A nanobody against a KaiB family protein

The starting design was a 122-residue nanobody, modelled with its CDR3 loop lying along an exposed strand of the target, a circadian clock KaiB family protein from an Actinomycetota bacterium. The structures and binding effects described here, however believable, were computed and not measured.

Target sequence: MNVGDEMATYSYRIYVVANRPSSRAALDNLRALCEASVPGDYELEVVDVLHQPDRAEVARIMVTPTVVKLAPLPRRRVIGDLSDRRLAAIALDLFGHEDEATRGGMR

Starting design: QVQLVESGGGSVQAGGSLRLSCAASGSIVIFNEMGWYRQAPGKQRELVAAIRDDGTTKYADFVKGRFTISRDNAKNTVYLQMNSLKPEDTAVYYCKAILLLGGSPRARIVYWGQGTQVTVSS

A model of the two together, with the target as the first chain:
Amino acid sequence: MNVGDEMATYSYRIYVVANRPSSRAALDNLRALCEASVPGDYELEVVDVLHQPDRAEVARIMVTPTVVKLAPLPRRRVIGDLSDRRLAAIALDLFGHEDEATRGGMR
Amino acid sequence: QVQLVESGGGSVQAGGSLRLSCAASGSIVIFNEMGWYRQAPGKQRELVAAIRDDGTTKYADFVKGRFTISRDNAKNTVYLQMNSLKPEDTAVYYCKAILLLGGSPRARIVYWGQGTQVTVSS
Repeated sequence: MNVGDEMATYSYRIYVVANRPSSRAALDNLRALCEASVPGDYELEVVDVLHQPDRAEVARIMVTPTVVKLAPLPRRRVIGDLSDRRLAAIALDLFGHEDEATRGGMR
Repeated sequence: QVQLVESGGGSVQAGGSLRLSCAASGSIVIFNEMGWYRQAPGKQRELVAAIRDDGTTKYADFVKGRFTISRDNAKNTVYLQMNSLKPEDTAVYYCKAILLLGGSPRARIVYWGQGTQVTVSS
């Protein structure tokens, strides 16, 4: 049985090296993206690759920070600190949640 | 940046006891839930025990009353008292902390510690 049986619909994992400015930036940007697109329904898991190298190796993480979308499928992977919010949103399937009213608003 | 630091692991004979501690360092917040997971080689990480900020606890079935979880909110520290240890308890034990965001129980950040080895010899 897992701690916190209620699971968020959107689940992301961020691989970092702690105490680096890029690690803080990546987490802050990921949190902001999730709050903008799926407020109240996301889980962000922070994995420090120096503390848990086996997890990073299994996931084939070669560069930090790296963000992986775990749920809902399909999985997505983005390298970097997510400073380009529009590109990060598209890459992590967080784009377009607000727009459904206009057919001409193709994304 | 939040870091969880485990201590108290080590080697002990079957039937022995160990006490694990996990302290949060960095920017201090009161986590909504803290807990312990373990992982033996070749197995998936599994829950051992968890405790919420209101003191509510839960334990995995295999604990069977042998372990007790507690926390000191003022020190942002969680403890695991492990008694009657068995060789099957040999694993790396990881601290987990959950911070709920905003007013939603489904929006959260999950942090993990680096782990502490527990080895129980027969």

Numbering runs sequentially along each chain, without an antibody scheme. Binder Arg106, Arg108 and Val110 formed backbone hydrogen bonds with target Tyr42, Leu44 and Val46, like neighbouring strands in a sheet. Binder Leu101 rested against target Arg31 and Tyr42, while CDR1 and the framework reached the target's N-terminal tail. Each trial added binder mutations to the best design so far, the parent sequence, and was compared with it.

Trial 1. The first mutations were Lys96Phe, Leu101Glu and Arg108Tyr, all in CDR3. Lys96 had no stable contact, Leu101 touched target Arg31 and Tyr42, and Arg108 lay beside target Glu43 in the paired strand. The variant was predicted to bind far worse and was dropped. It had no reliable placement on the target. Losing a hydrophobic contact and a positive charge near Glu43 could both have contributed.

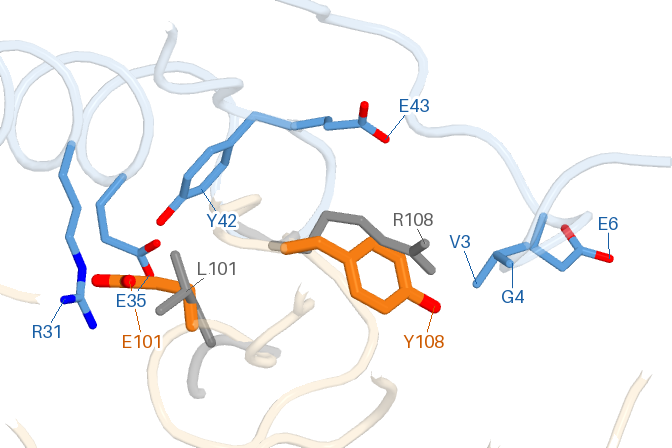
Arg108Tyr and Leu101Glu near target Arg31, Tyr42 and Glu43, with old side chains gray, new ones orange and target residues blue. The close-ups each come from a single predicted structure, whose polar contacts are dashed; the text goes by what most predictions agree on, which may be fewer bonds.

Trial 2. Ala107His and Ile109Arg replaced an alanine tucked against target Gly40 and Tyr42 and an isoleucine touching target Leu44. The predicted effect was strongly negative, so the parent sequence stayed. No dependable complex emerged. Histidine may have crowded the alanine's site, and arginine would have set a charge against a hydrophobic partner.

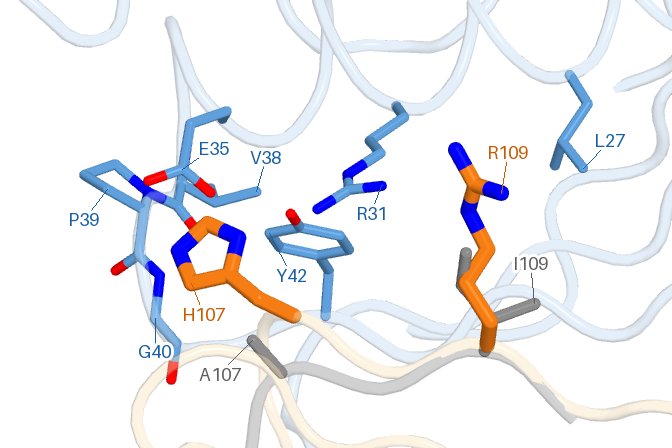
Ile109Arg and Ala107His with target Arg31, Glu35, Gly40 and Tyr42.

Trial 3. Ala107Leu enlarged the side chain facing target Gly40 and Tyr42, while Tyr111Phe removed the hydroxyl from a ring resting on target Val46. The pair was predicted to weaken binding greatly and was discarded. The binder's position became uncertain. Since phenylalanine keeps the ring, the branched leucine seemed the likelier cause.

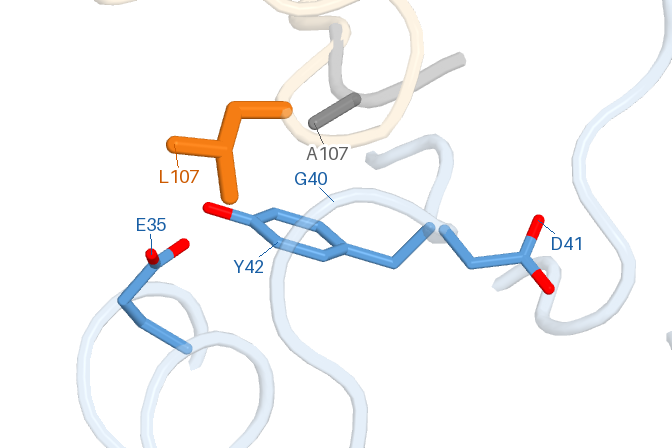
Ala107Leu beside target Glu35, Gly40 and Tyr42.

Trial 4. Glu33Val changed a CDR1 residue touching target Val3, and Arg108Lys changed the strand residue beside target Glu43. This design was predicted to bind better and became the parent sequence. Val33 still met Val3, now as a hydrophobic match. Lys108 kept the strand pairing, formed a salt bridge with Glu43 and hydrogen-bonded to the backbone of target Glu6. Binder Lys58 also gained a salt bridge with target Asp5, and binder Arg45 no longer sat near the like charge of target Arg55, though binder Trp112 lost its hydrogen bond to target Glu45. A better fit to the acidic tail and strand probably helped, but neither mutation could take sole credit.

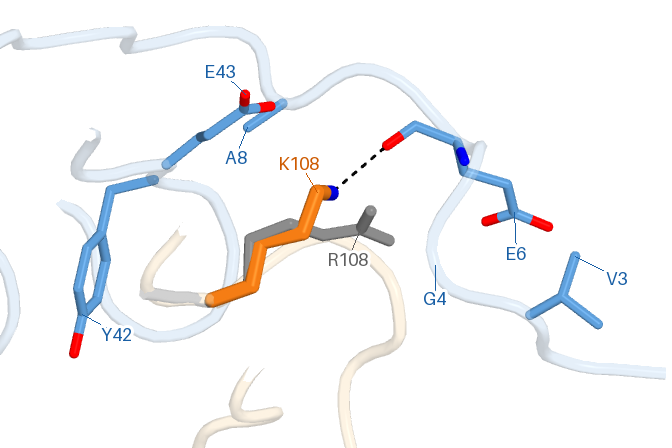
Arg108Lys among target Gly4, Glu6, Tyr42 and Glu43.

Trial 5. Next came Ile98Val, Leu100Arg and Ala107Ile. Ile98 touched target Gly4, Leu100 had no lasting partner, and Ala107 sat against target Gly40 and Tyr42. The variant was expected to be a much weaker binder and was set aside. With no trustworthy pose to inspect, crowding by isoleucine at 107 was one plausible explanation among several.

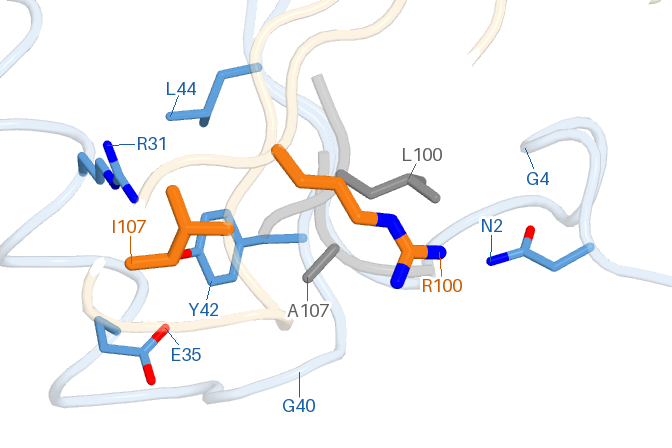
Ala107Ile and Leu100Arg with target Asn2, Gly4, Gly40 and Tyr42.

Trial 6. Thr56Gly, Gly103Pro and Ala107Ser altered a CDR2 contact with target Met1, a loop glycine without a regular partner, and the alanine against target Gly40 and Tyr42. Together they were predicted to boost binding, and all were carried forward. Ser107 hydrogen-bonded to the backbone of target Gly40, Asp41 and Tyr42. Gly56 only grazed Met1, which binder Arg52 now contacted, and Pro103 made no steady contact. A small hydroxyl seemed well suited to exposed backbone, and proline may have stiffened the loop, but their shares were not separated.

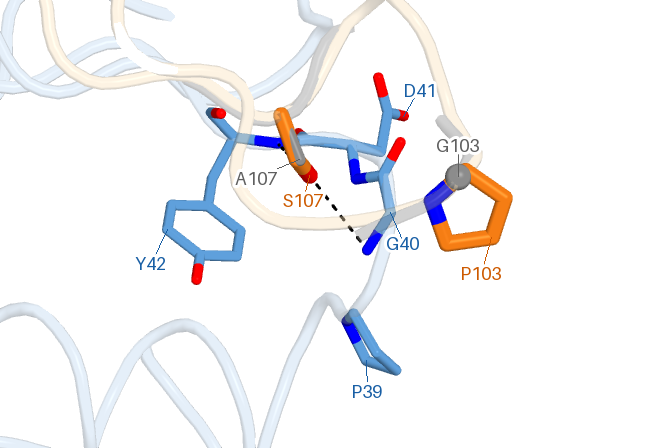
Ala107Ser and Gly103Pro near target Gly40, Asp41 and Tyr42.

Trial 7. Ser104Glu and Ser107Glu replaced serines that both hydrogen-bonded to the backbone of target Gly40. The change was predicted to diminish binding sharply and was not kept. No convincing arrangement was found. Glutamate cannot donate serine's hydrogen bond, and the added negative charges may have been repelled by target Glu35 and Asp41.

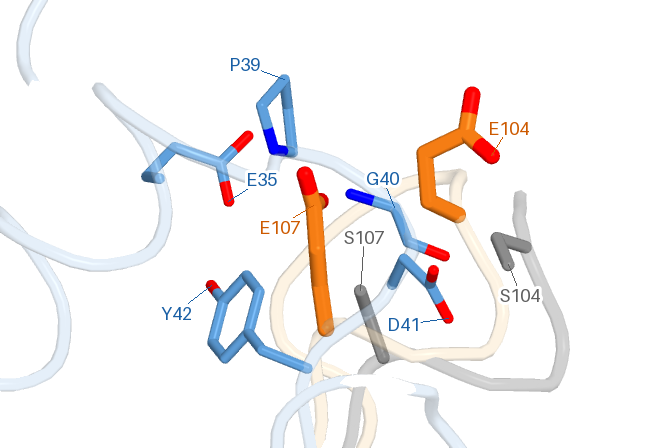
Ser107Glu and Ser104Glu near target Glu35, Gly40 and Asp41.

Trial 8. Leu100Phe and Ser107Tyr put aromatic rings in place of a leucine brushing target Asn2 and the serine bonded to the target backbone from Gly40 to Tyr42. This variant was predicted to bind much worse, leaving the parent sequence in place. Its docking was unresolved. Tyrosine carries its hydroxyl far from the main chain, so it probably could not stand in for serine.

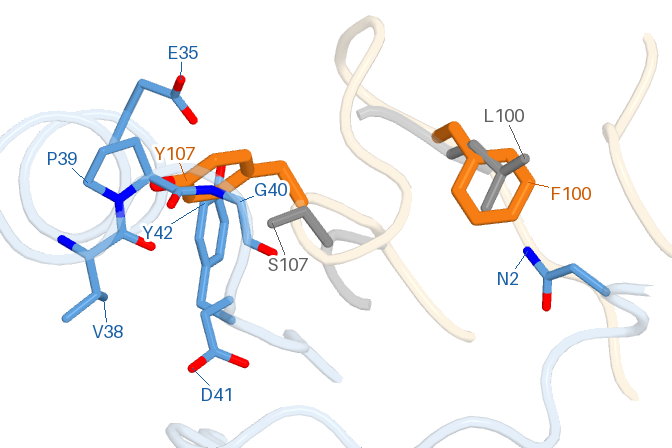
Ser107Tyr and Leu100Phe with target Asn2, Gly40 and Tyr42.

Trial 9. Leu101Ile reshaped the contact with target Arg31 and Tyr42, and Arg106Glu reversed a charge lying against target Glu6, Met7, Ala8 and Asp41. The predicted effect was heavily negative, and both were abandoned. The binder had no well-defined position. Placing glutamate among acidic target residues was the more obvious liability, although the isoleucine may also have mattered.

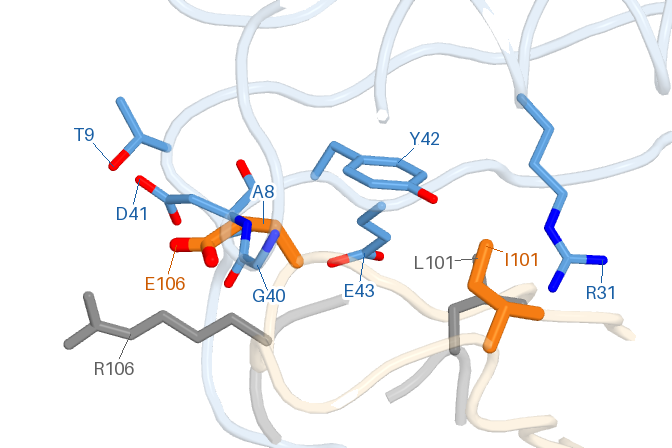
Arg106Glu and Leu101Ile with target Arg31, Asp41 and Tyr42.

Trial 10. Thr57Leu changed a CDR2 residue that skimmed target Met1, and Arg106Lys shortened the side chain against target Glu6, Met7, Ala8 and Asp41. Predicted binding was essentially unchanged, and the parent sequence was retained. Leu57 remained peripheral. Lys106 kept those neighbours except Glu6, while binder Val110 lost contact with target Glu43. Either positive residue appeared acceptable at 106.

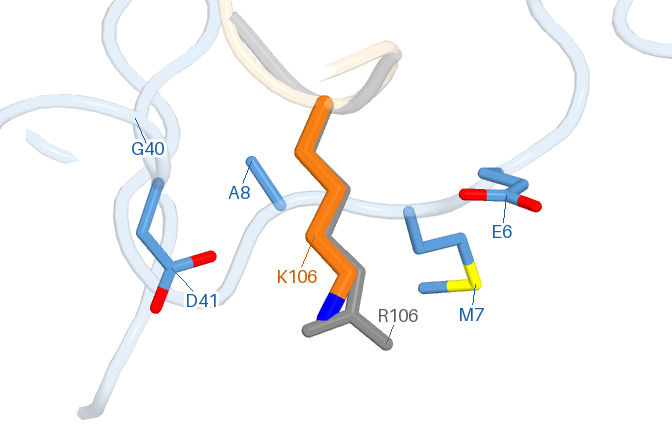
Arg106Lys beside target Glu6, Met7, Ala8 and Asp41.

Trial 11. Val29Thr altered a CDR1 residue with no steady contact, and Lys108Arg restored arginine where lysine engaged target Gly4, Glu6 and Glu43. The design was predicted to bind worse and was not adopted. Thr29 found no partner. Arg108 kept the salt bridge and hydrogen bonds but lost Gly4, and the target Tyr42 backbone bonded to binder Arg106 instead of Ser107. Together with trial 4, this suggested that the slimmer lysine fitted better, though neither trial changed 108 alone.

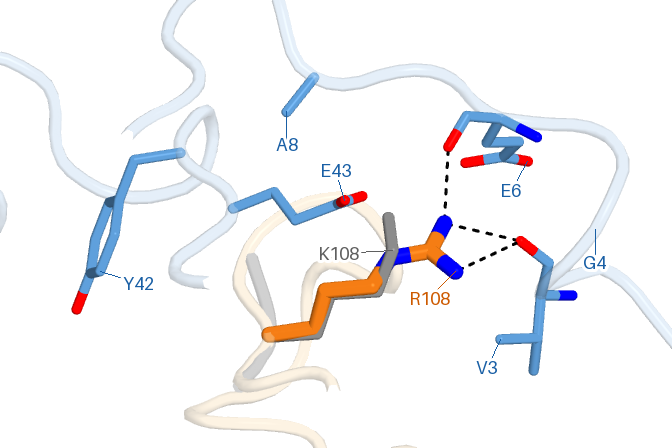
Lys108Arg among target Gly4, Glu6, Tyr42 and Glu43.

Trial 12. Leu101Trp, Pro105Ala and Ser107Gly came together. Leu101 met target Arg31 and Tyr42, Pro105 met target Asn2 and Glu6, and Ser107 bonded to the backbone around target Gly40. The combination was predicted to weaken binding and was dropped. Trp101 touched Arg31 and target Glu35 but not Tyr42, Ala105 had no stable contact, and Gly107 made only glancing ones. Binder Ser104 also let go of Gly40, so the loop's grip had probably loosened in several places.

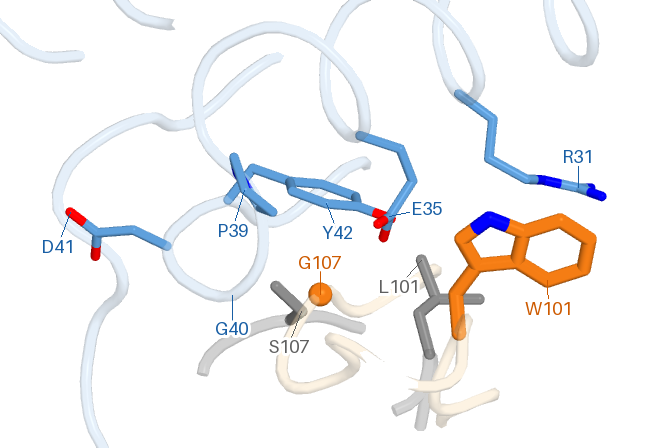
Ser107Gly and Leu101Trp with target Arg31, Glu35, Gly40 and Tyr42.

Trial 13. Ser107Gln lengthened the residue bonded to target Gly40, Asp41 and Tyr42, and Tyr111Phe again changed the ring on target Val46. The result was expected to be a weaker binder, so it went no further. Phe111 kept its contact. Gln107 bonded to target Glu35 and the Gly40 backbone, but not to Asp41 or Tyr42. A longer, flexible hydrogen-bond donor could therefore be accommodated, though apparently less well than serine.

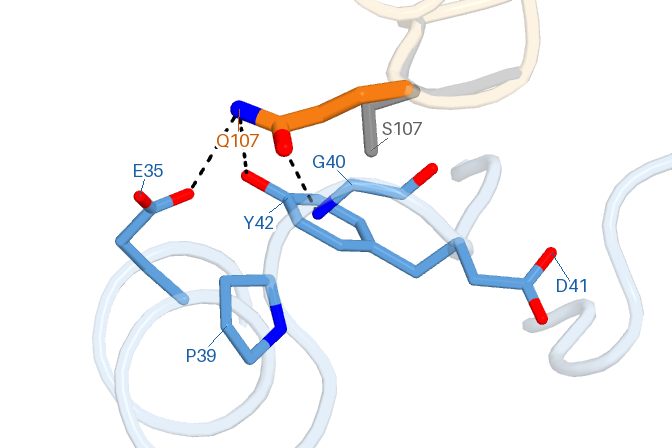
Ser107Gln beside target Glu35, Gly40, Asp41 and Tyr42.

Trial 14. Arg106Lys, at the contact with target Glu6 through Ala8 and Asp41, was paired with Lys108Phe, at the salt bridge to target Glu43. The pair was predicted to diminish binding greatly and was rejected. No credible pose resulted. Because Lys106 had been tolerated in trial 10, suspicion fell on phenylalanine, which could replace neither Lys108's charge nor its side-chain hydrogen bond.

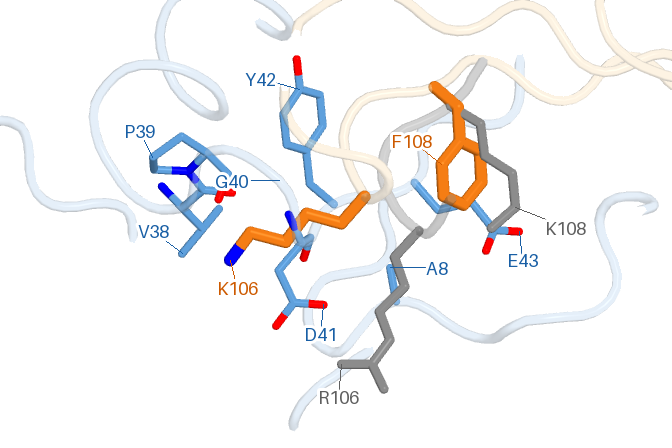
Arg106Lys and Lys108Phe near target Ala8, Asp41 and Glu43.

Trial 15. Ser104Ile and Ser107Leu made hydrophobic residues of the serines bonded to the target Gly40 backbone. The variant was predicted to bind far worse, and the parent sequence stood. The complex could not be modelled with confidence. Both side chains added bulk while removing a hydroxyl, which probably suited this polar turn poorly.

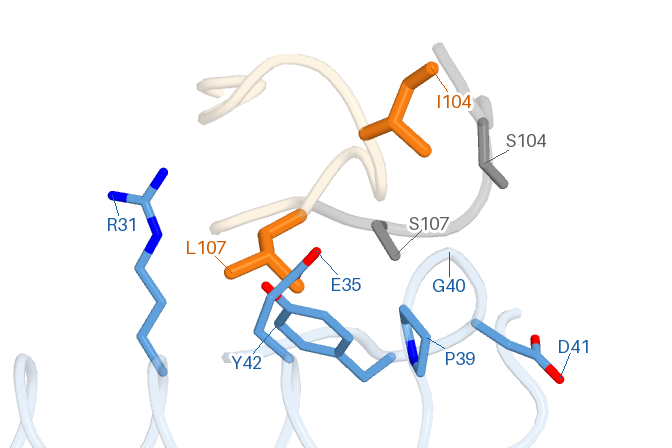
Ser107Leu and Ser104Ile around target Pro39, Gly40 and Tyr42.

Trial 16. Asn32Asp in CDR1 and Asp53Ser in CDR2 changed residues that had no steady contact with the target. They were predicted to strengthen binding, and this design became the parent sequence. Neither new residue gained a partner, so the contacts did not explain the result. An indirect effect on loop shape was possible.

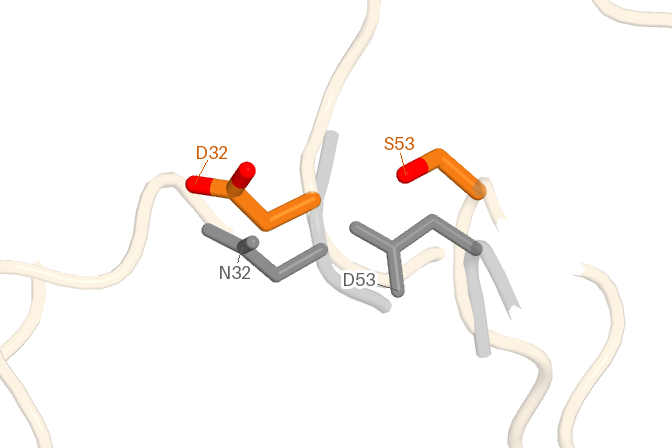
Asn32Asp and Asp53Ser, with no target residue close enough to be drawn.

Trial 17. Gly56Ala added a methyl group where the binder grazed target Met1, and Ser104Asn enlarged a residue hydrogen-bonded to target Asn2 and Gly40. The predicted effect was negative, and neither was kept. Ala56 met Met1 more fully and Asn104 still bonded to Gly40, but the backbone bond to Asn2 disappeared, as did binder Arg106's contact with target Asp41. A small shift in the loop may have outweighed the added packing.

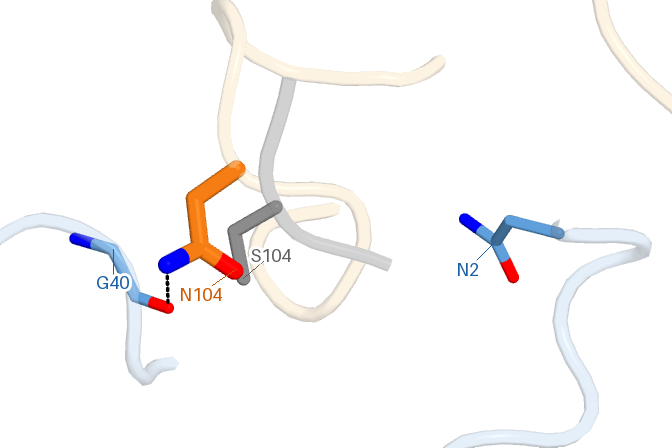
Ser104Asn with target Asn2 and Gly40.

Trial 18. Thr57Ser, Pro105Arg and Tyr111Asp changed a faint contact with target Met1, a proline against target Glu6, and the ring on target Val46. This variant was expected to be a far weaker binder and was discarded. It lacked a reliable binding position. Aspartate would have been a poor partner for valine, and removing proline may have relaxed the loop.

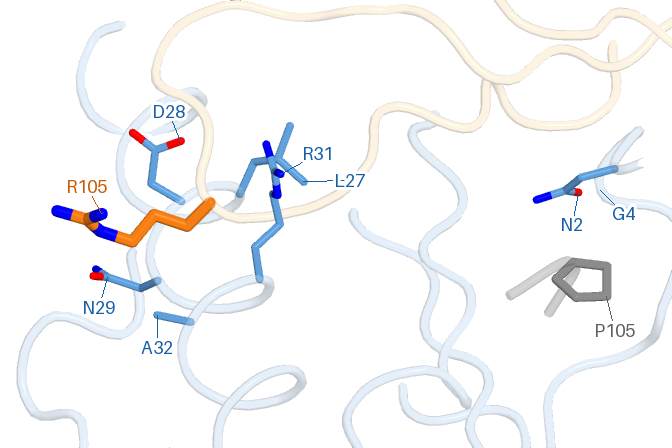
Pro105Arg with target Asn2, Gly4, Asp28 and Arg31.

The best design overall came from trial 16 and was predicted to bind far better than the start, with a confidently modelled interface. It carried Asn32Asp, Glu33Val, Asp53Ser, Thr56Gly, Gly103Pro, Ala107Ser and Arg108Lys.

Final design: QVQLVESGGGSVQAGGSLRLSCAASGSIVIFDVMGWYRQAPGKQRELVAAIRSDGGTKYADFVKGRFTISRDNAKNTVYLQMNSLKPEDTAVYYCKAILLLGPSPRSKIVYWGQGTQVTVSS

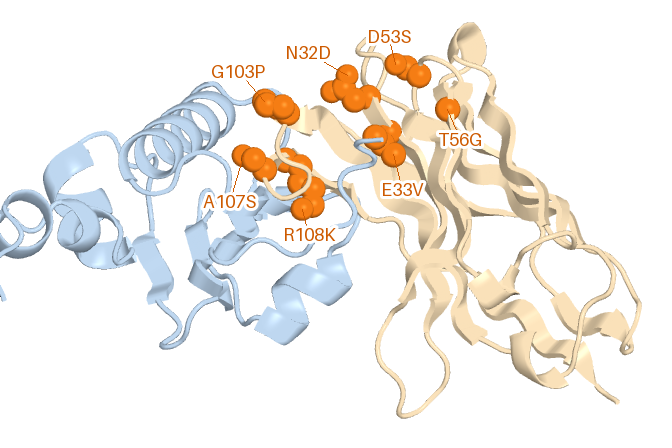
The final complex, with the target pale blue, the binder pale orange and side chains that differ from the start shown as orange spheres.

The predictions favored a CDR3 strand paired through binder Lys108 and Val110 with target Tyr42, Leu44 and Val46, with hydrophobic support from binder Leu101, Ile109 and Tyr111. They favored positive side chains facing the target's acids: arginine or lysine at 106 near Glu6 and Asp41, lysine at 108 for Glu43, and Lys58 for Asp5. At the target's tail, binder Val33 met Val3 and the CDR3 backbone bonded to Asn2.

Beside target Gly40, small serines were preferred at binder 104 and 107, although Ser107's hydrogen bonds did not persist in the final model. The choices to avoid were acidic or bulky hydrophobic residues at those positions, an acid at 106, an aromatic ring at 108, and charges at 109 or 111. Because every trial combined mutations, these preferences remain inferences from predicted binding.